Client: Which surface of the target does this binder cover? The target is single-stranded DNA-binding protein from a Nitrospinota bacterium: MAQMNSVYLRGNMTRDPEKRFLPSGNSVVSFGFAVNRRYRSGDEWKEDTCFVDVVVYGRQGDWVMEQTSKGSPLVVEGRLSYRAWEAQDGSRRSKHEVVANNVHFLSTRAEMTGGGGARSTESYTPPAQDSPMTDDDIPF

The starting design is an 83-residue minibinder: MSLFEYLRLLREVYRLLKRGIKVQIALGDGAFAVRFDKREGKYYVFESNVPEPPPPPDSEYREVSKEEAERKVKEAIRLYLNQ

Structure prediction before any mutation:
Amino acid sequence: MAQMNSVYLRGNMTRDPEKRFLPSGNSVVSFGFAVNRRYRSGDEWKEDTCFVDVVVYGRQGDWVMEQTSKGSPLVVEGRLSYRAWEAQDGSRRSKHEVVANNVHFLSTRAEMTGGGGARSTESYTPPAQDSPMTDDDIPF
Amino acid sequence: MSLFEYLRLLREVYRLLKRGIKVQIALGDGAFAVRFDKREGKYYVFESNVPEPPPPPDSEYREVSKEEAERKVKEAIRLYLNQ
């Protein structure tokens, strides 16, 4: 029995995250993700991009909502998930998404010429830190 | 539906929208969904009748008044908590 399903991605968010409130009462955060690669074809270097949606549940999803935006460089580890549905026009649609187990900022040693004091533990996600979410403009 | 849960969710949705974050609420046991967006001081709605559709482009949202957006958010939350 084959039960291995793991996806490891390094890339950038293609849009700001969104939050969805599901029928189960749970919520999920999702975003688009682009993974570029560069490869040699004959005597030329070429590039292509893999686009995939990423979904994140629970506290990591909340972290994504609070700490990331379009363009954010992330490392994503999760599983590949297949969805199929019938669109409003009656056509059948499907897609694959990555259901994340872990999401982290991609660590850059910013400019190597700029020094190396920064931590490079981007695999570390601080889901335990609970930032105040109070907003004085909340209408009620 | 408890008043506490209603107010908590309403506060959450408004907080997200104020930050420019899109929100989707699934309705009818997942058969429908309403998406909300606030940008540049304006309010937008997108309604779908398919489960978990892909996010529409911004151009497909319908601009609505603030009052209509608030009414639709409140109704969506009420329906969501009662399904």

Consultant: It pairs with the target strand running from Glu18 to Leu22, and reaches the target's helical Met65 and Glu66, the stretch from Arg83 to Gln88, and the tail ending in Phe140. All structures and binding effects here are predictions, not experimental findings.

Client: Binder Ala26, in the first strand, makes a backbone hydrogen bond with target Phe21 and touches Leu22 and Pro23. Binder Ala69, in the second helix, has no steady contact. Is A26D with A69L an upgrade?

Consultant: Yes, a predicted upgrade, so this variant becomes the reference, the design that further substitutions build on. Asp26 keeps those contacts and adds a salt bridge to target Arg20, while Leu69 meets target Phe140 in a shifted pose. Either the charge pairing or the hydrophobic packing could be responsible.

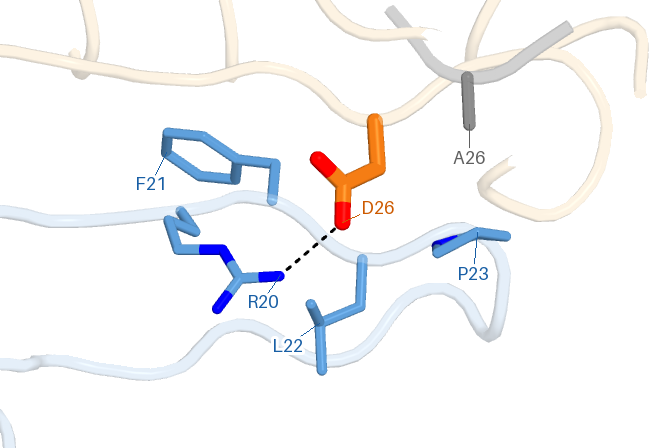
A26D beside target Arg20, Phe21, Leu22 and Pro23, with the old side chain gray, the new one orange and target residues blue. The close-ups each come from a single predicted structure, whose polar contacts are dashed; a bond that most other predictions lack is treated as absent in the text.

Client: Binder Glu12, in the first helix, forms a salt bridge with target Lys19, and binder loop residue Glu52 grazes target Trp85. Does E12P with E52N improve binding?

Consultant: No, a large predicted regression. No reliable pose emerges. Proline removes the charge and probably disrupts the helix, though Asn52 may contribute.

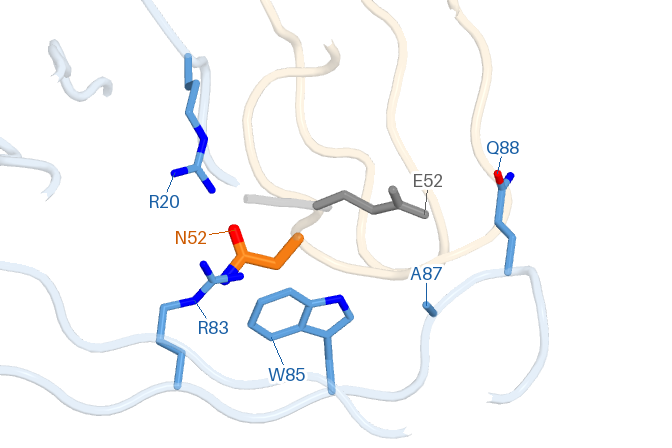
E52N overlaid on the earlier pose, near target Arg83 and Trp85.

Client: In the binder's first helix, Phe4 has no steady contact, while Leu16 rests against target Lys19 and Met65. Would swapping the reference for the F4L, L16F variant improve our hit?

Consultant: No, a major setback is predicted. The binder cannot be placed with confidence. A bulky ring at position 16 may crowd the interface, or Phe4 may matter to the fold.

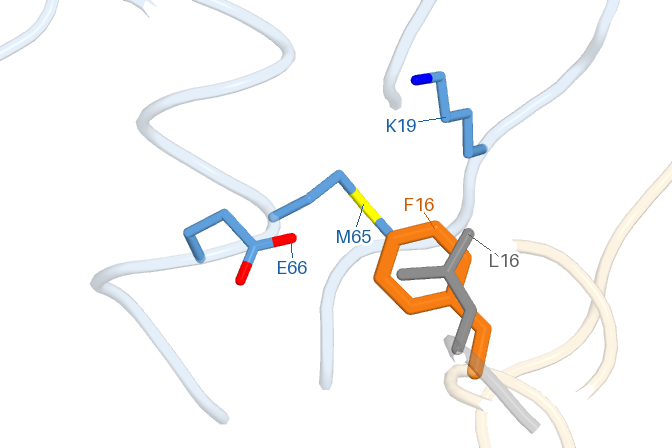
L16F with target Lys19, Met65 and Glu66.

Client: Binder Phe46, in the third strand, only brushes target Gln88. Is binding diminished in the F46D variant?

Consultant: Yes, sharply diminished in the prediction. Asp46 has no steady contact, the pose shifts, and salt bridges to target Lys19 and Glu66 are lost. The ring may support the binder's own structure.

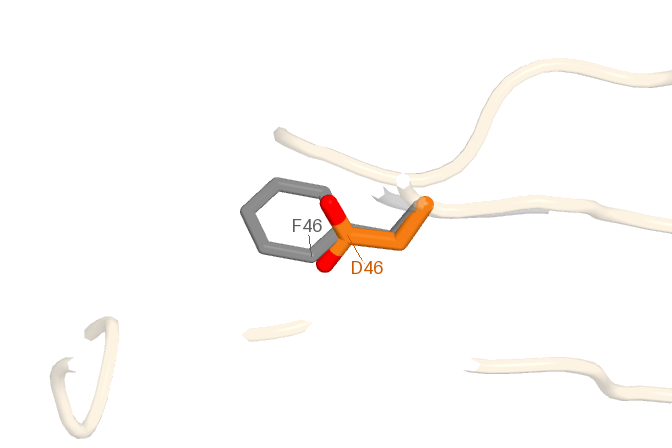
F46D with the old binder overlaid on the new pose and no target residue close enough to draw.

Client: Binder Leu7, in the first helix, touches target Met133 and Ile138. Binder Gln24, in the first strand, pairs with the backbone of target Lys19 and Phe21 and lies against Arg20. Suppose L7K and Q24E are introduced: what happens to binding?

Consultant: Little change is predicted, so the reference stays. Lys7 keeps its neighbors, reaches target Thr134 and hydrogen-bonds to the Met133 backbone. Glu24 retains the strand pairing, presumably because those bonds need no particular side chain, and forms no salt bridge with target Arg20.

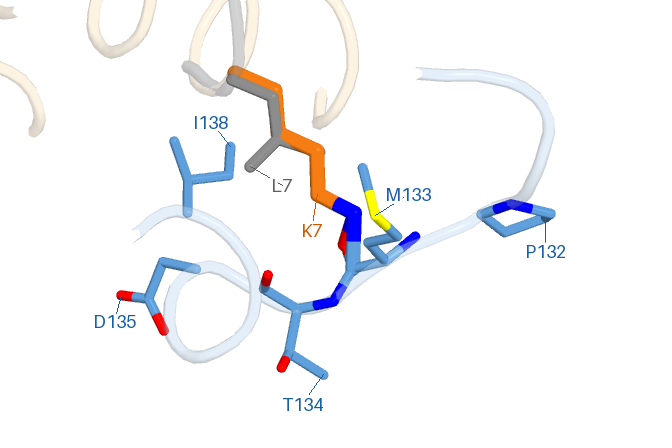
L7K with target Met133, Thr134 and Ile138.

Client: Binder Tyr14, in the first helix, lies against target Ile138, Pro139 and Phe140, while binder Phe4 has no steady partner. Briefly, what is the expected effect of F4Y with Y14W?

Consultant: It is expected to diminish binding. Trp14 keeps only Ile138, and contacts with the target's tail rearrange as the pose shifts. The larger ring may fit less well, although its effect is not isolated.

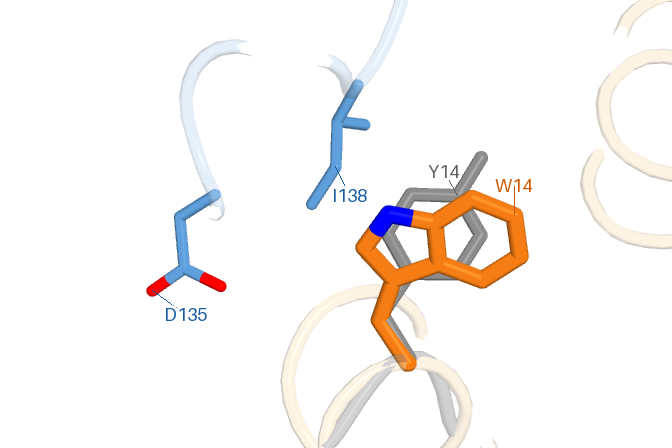
Y14W near target Asp135 and Ile138, with the old binder overlaid on the new pose.

Client: Binder Leu16 touches target Lys19 and Met65, and binder loop residue Pro53 has no lasting contact. Is L16G with P53E an upgrade over the reference?

Consultant: No, a predicted sideways move, and it is not kept. The pose shifts, Gly16 loses its contacts, and Glu53 meets target Trp85 and Ala87. The gain may offset the loss, or Leu16 may be dispensable.

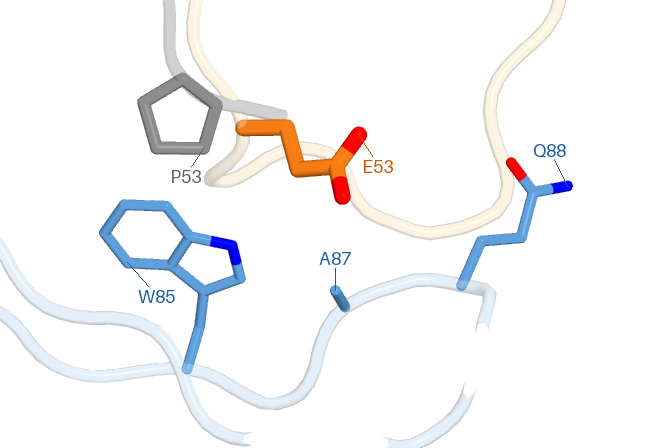
P53E near target Trp85, Ala87 and Gln88, with the old binder overlaid on the new pose.

Client: In that binder loop, Asn49 touches target Gln88 and Glu52 grazes target Trp85. Does N49L with E52I represent an improvement?

Consultant: No, a severe computed regression. Leu49 hardly reaches Gln88, while Ile52 lies against target Arg83 and hydrogen-bonds to it through its own backbone. These positions may prefer polar side chains, but the contacts do not explain so large a drop.

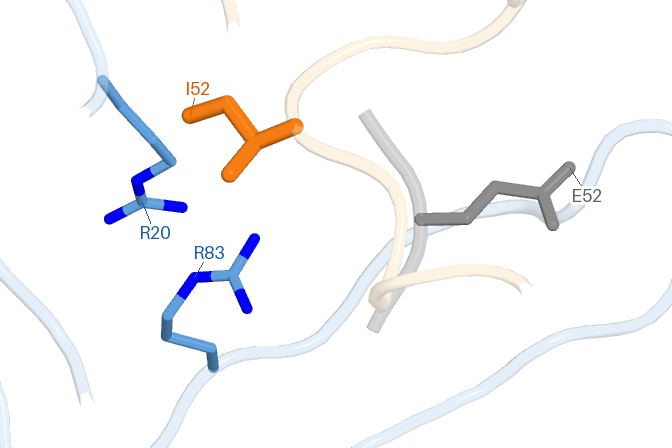
E52I near target Arg20 and Arg83, with the old binder overlaid on the new pose.

Client: In the binder's first helix, Leu3 skims target Met133 and Val13 sits against target Phe21. Would switching to L3V with V13D improve our hit?

Consultant: No, a large setback is expected. There is no dependable pose. Burying aspartate's charge beside an aromatic ring is a plausible cause, though Val3 cannot be excluded.

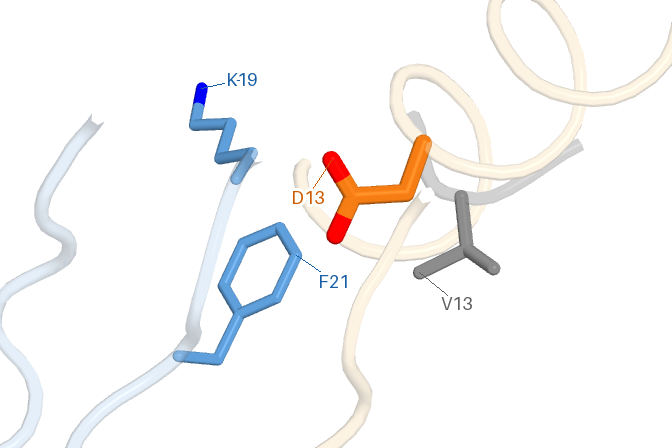
V13D overlaid on the earlier pose, near target Lys19 and Phe21.

Client: In the same helix, binder Leu9 touches target Phe21, and binder Arg15 forms a salt bridge with target Glu66. Is binding diminished by L9A with R15I?

Consultant: Yes, predicted binding is greatly diminished, and the placement becomes uncertain. Losing hydrophobic cover and a charge pair together probably costs too much.

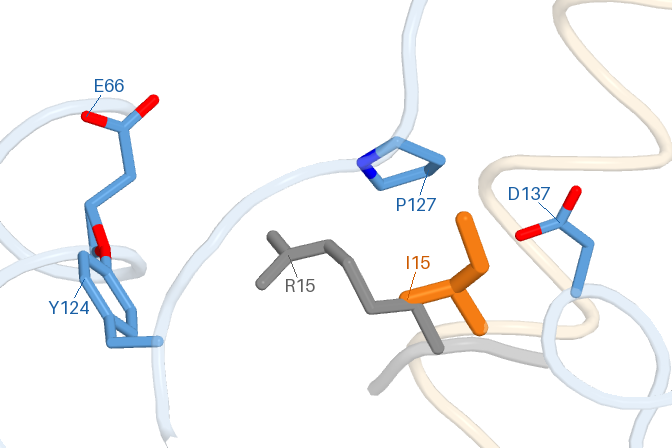
R15I with target Glu66, Tyr124, Pro127 and Asp137.

Client: Binder Lys22, just before the first strand, touches target Glu18 and pairs with the backbone of target Lys19. What happens if K22R is introduced?

Consultant: Binding is predicted to improve, and this variant becomes the reference. Arg22 makes the same contacts, so they do not explain the gain. Its broader charged group may better suit the acidic Glu18.

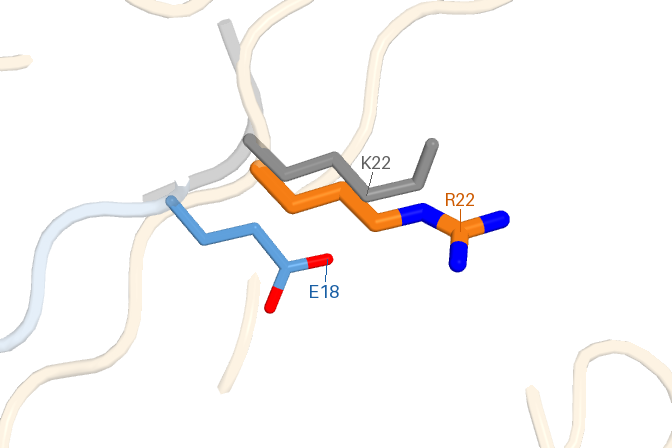
K22R beside target Glu18.

Client: Binder Leu7 now touches target Ile138, and binder loop residue Pro54 rests on target Trp85. What is the expected effect of L7R with P54I?

Consultant: It is expected to diminish binding substantially. Arg7 adds contacts with target Met133 and Thr134, but Ile54 loses hold of the target. Since lysine at position 7 appears tolerated, I suspect the loss of proline's rigid ring against tryptophan.

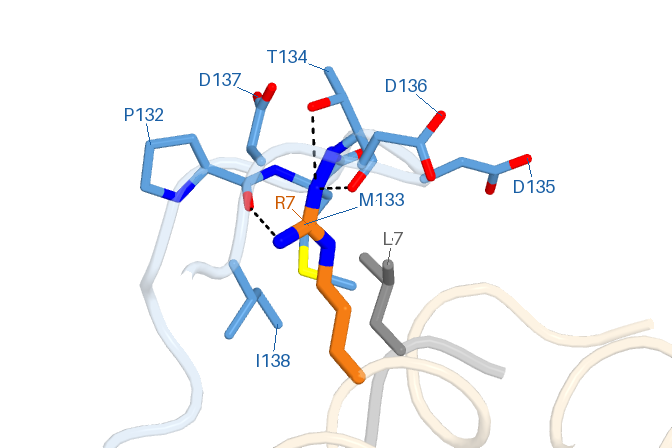
L7R with target Met133, Thr134 and Ile138.

Client: Binder loop residue Ile21 touches target Met65, and binder Asp26 engages target Arg20, Phe21 and Pro23. Is I21Y with D26Y an upgrade?

Consultant: No, a steep predicted downgrade. Tyr21 adds contact with target Pro17 and a hydrogen bond to the Met65 backbone. Tyr26 keeps the strand pairing but loses the Arg20 salt bridge, which may outweigh the extra packing.

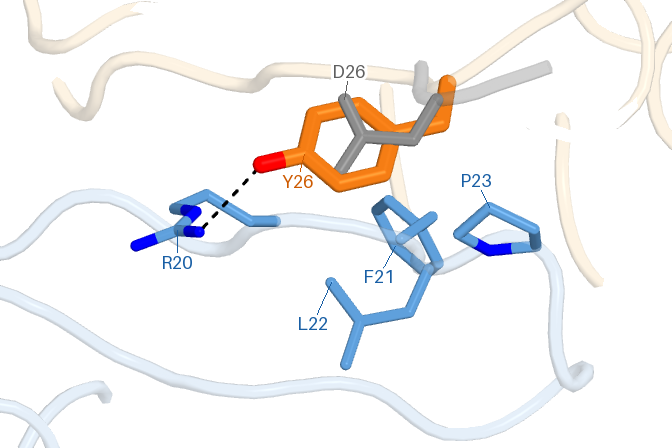
D26Y with target Arg20, Phe21, Leu22 and Pro23.

Client: Binder Leu10, in the first helix, touches target Ile138, and Asp26 has that salt bridge. Does L10F with D26N improve binding?

Consultant: No, a large modelled regression, with no trustworthy pose. Asparagine lacks the charge, but so does the starting alanine, so crowding by Phe10 may also matter.

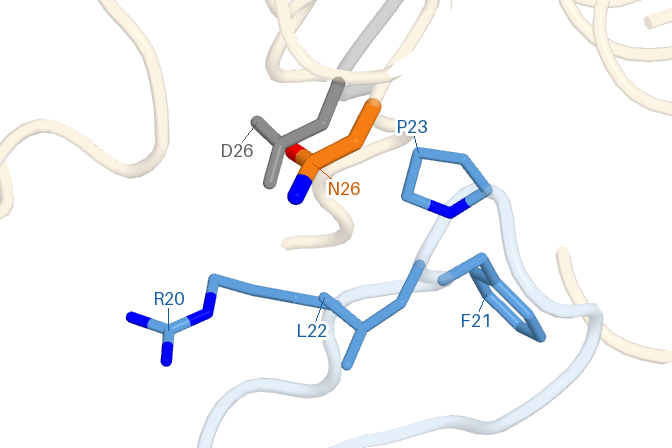
D26N with target Arg20, Phe21, Leu22 and Pro23.

Client: Binder Ile25, in the first strand, brushes target Phe21, and binder Tyr43, in the third, lies against target Phe140. Would swapping the reference for I25E with Y43K improve our hit?

Consultant: No, a serious predicted setback. No convincing arrangement emerges. Charges replacing these largely hydrophobic side chains could unsettle the binder's sheet or its hold on the target's tail.

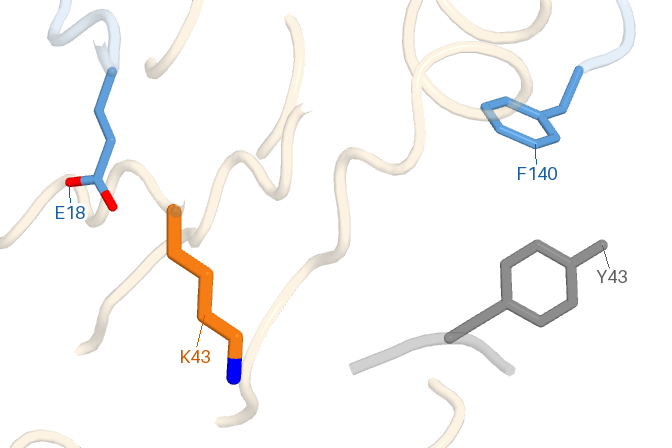
Y43K overlaid on the earlier pose, near target Glu18 and Phe140.

Client: Binder loop residue Gly28 makes only glancing contact with target Pro23. Is binding diminished in the G28R variant?

Consultant: No, predicted binding is about the same, and the reference stays. Arg28 lies against Pro23 and hydrogen-bonds to its backbone, but restraining a long, flexible side chain may cancel the benefit.

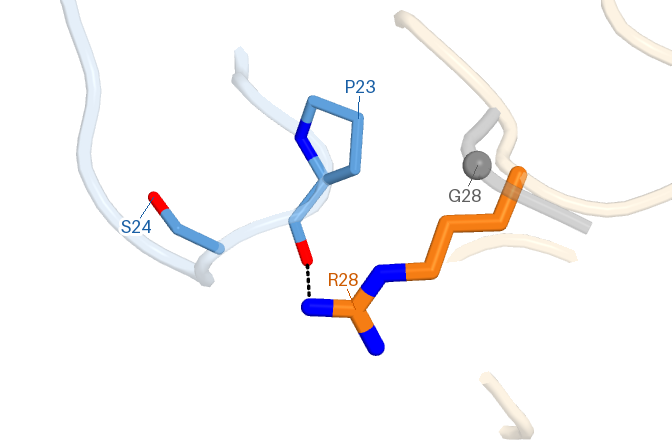
G28R with target Pro23 and Ser24.

Client: Binder Arg11, in the first helix, touches target Ile138, and binder loop residue Pro55 skims target Glu18 and Lys95. Suppose R11H and P55R are introduced: what happens?

Consultant: Binding is expected to improve, and both are kept. His11 has no steady contact, while Arg55 forms a salt bridge with target Glu18, despite touching the like-charged target Arg15. Binder Arg22 also bridges to Glu18 as binder Arg35 lets go, and binder Ser48 and Val50 engage target Gln88. The new charge pairing may explain the gain, but neither substitution is isolated.

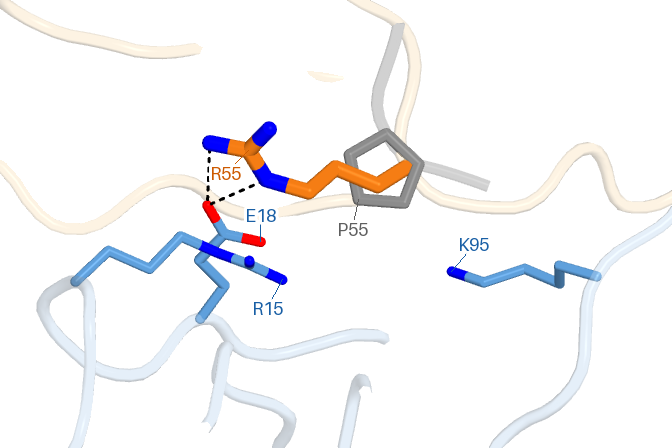
P55R with target Arg15, Glu18 and Lys95.

Client: Which design is best overall?

Consultant: The one carrying R11H, K22R, A26D, P55R and A69L. It is predicted to bind far better than the start, with a confidently modelled interface. Its sequence is: MSLFEYLRLLHEVYRLLKRGIRVQIDLGDGAFAVRFDKREGKYYVFESNVPEPPRPPDSEYREVSKEELERKVKEAIRLYLNQ

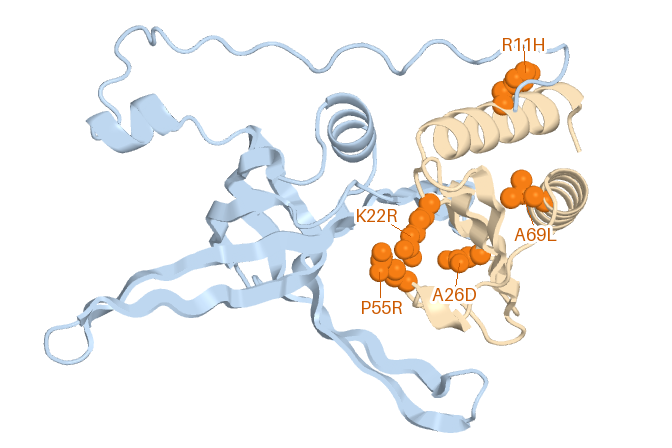
The final complex, with the target pale blue, the binder pale orange and side chains that differ from the start as orange spheres.

Client: What does this target want from a binder?

Consultant: The predictions favor backbone pairing from binder positions 22, 24 and 26 to target Lys19 and Phe21. They favor hydrophobic or aromatic cover for two target rings: binder Leu9, Val23 and Tyr80 on Phe21, and binder Tyr14, Leu17, Tyr43 and Leu69 on Phe140. Binder Pro54 appears to suit target Trp85.

Around these, they favor complementary charges: acids at binder positions 12 and 26 for target Lys19 and Arg20, arginines at 22 and 55 for target Glu18, and arginines at 15 and 19 for target Glu66.

They disfavor aspartate in place of binder Phe46. Less certainly, because the substitutions come in pairs, they disfavor proline within the first helix, charges at binder positions 13, 25 and 43, bulkier rings at 10, 14, 16, 21 and 26, and hydrophobic replacements at 49 and 52.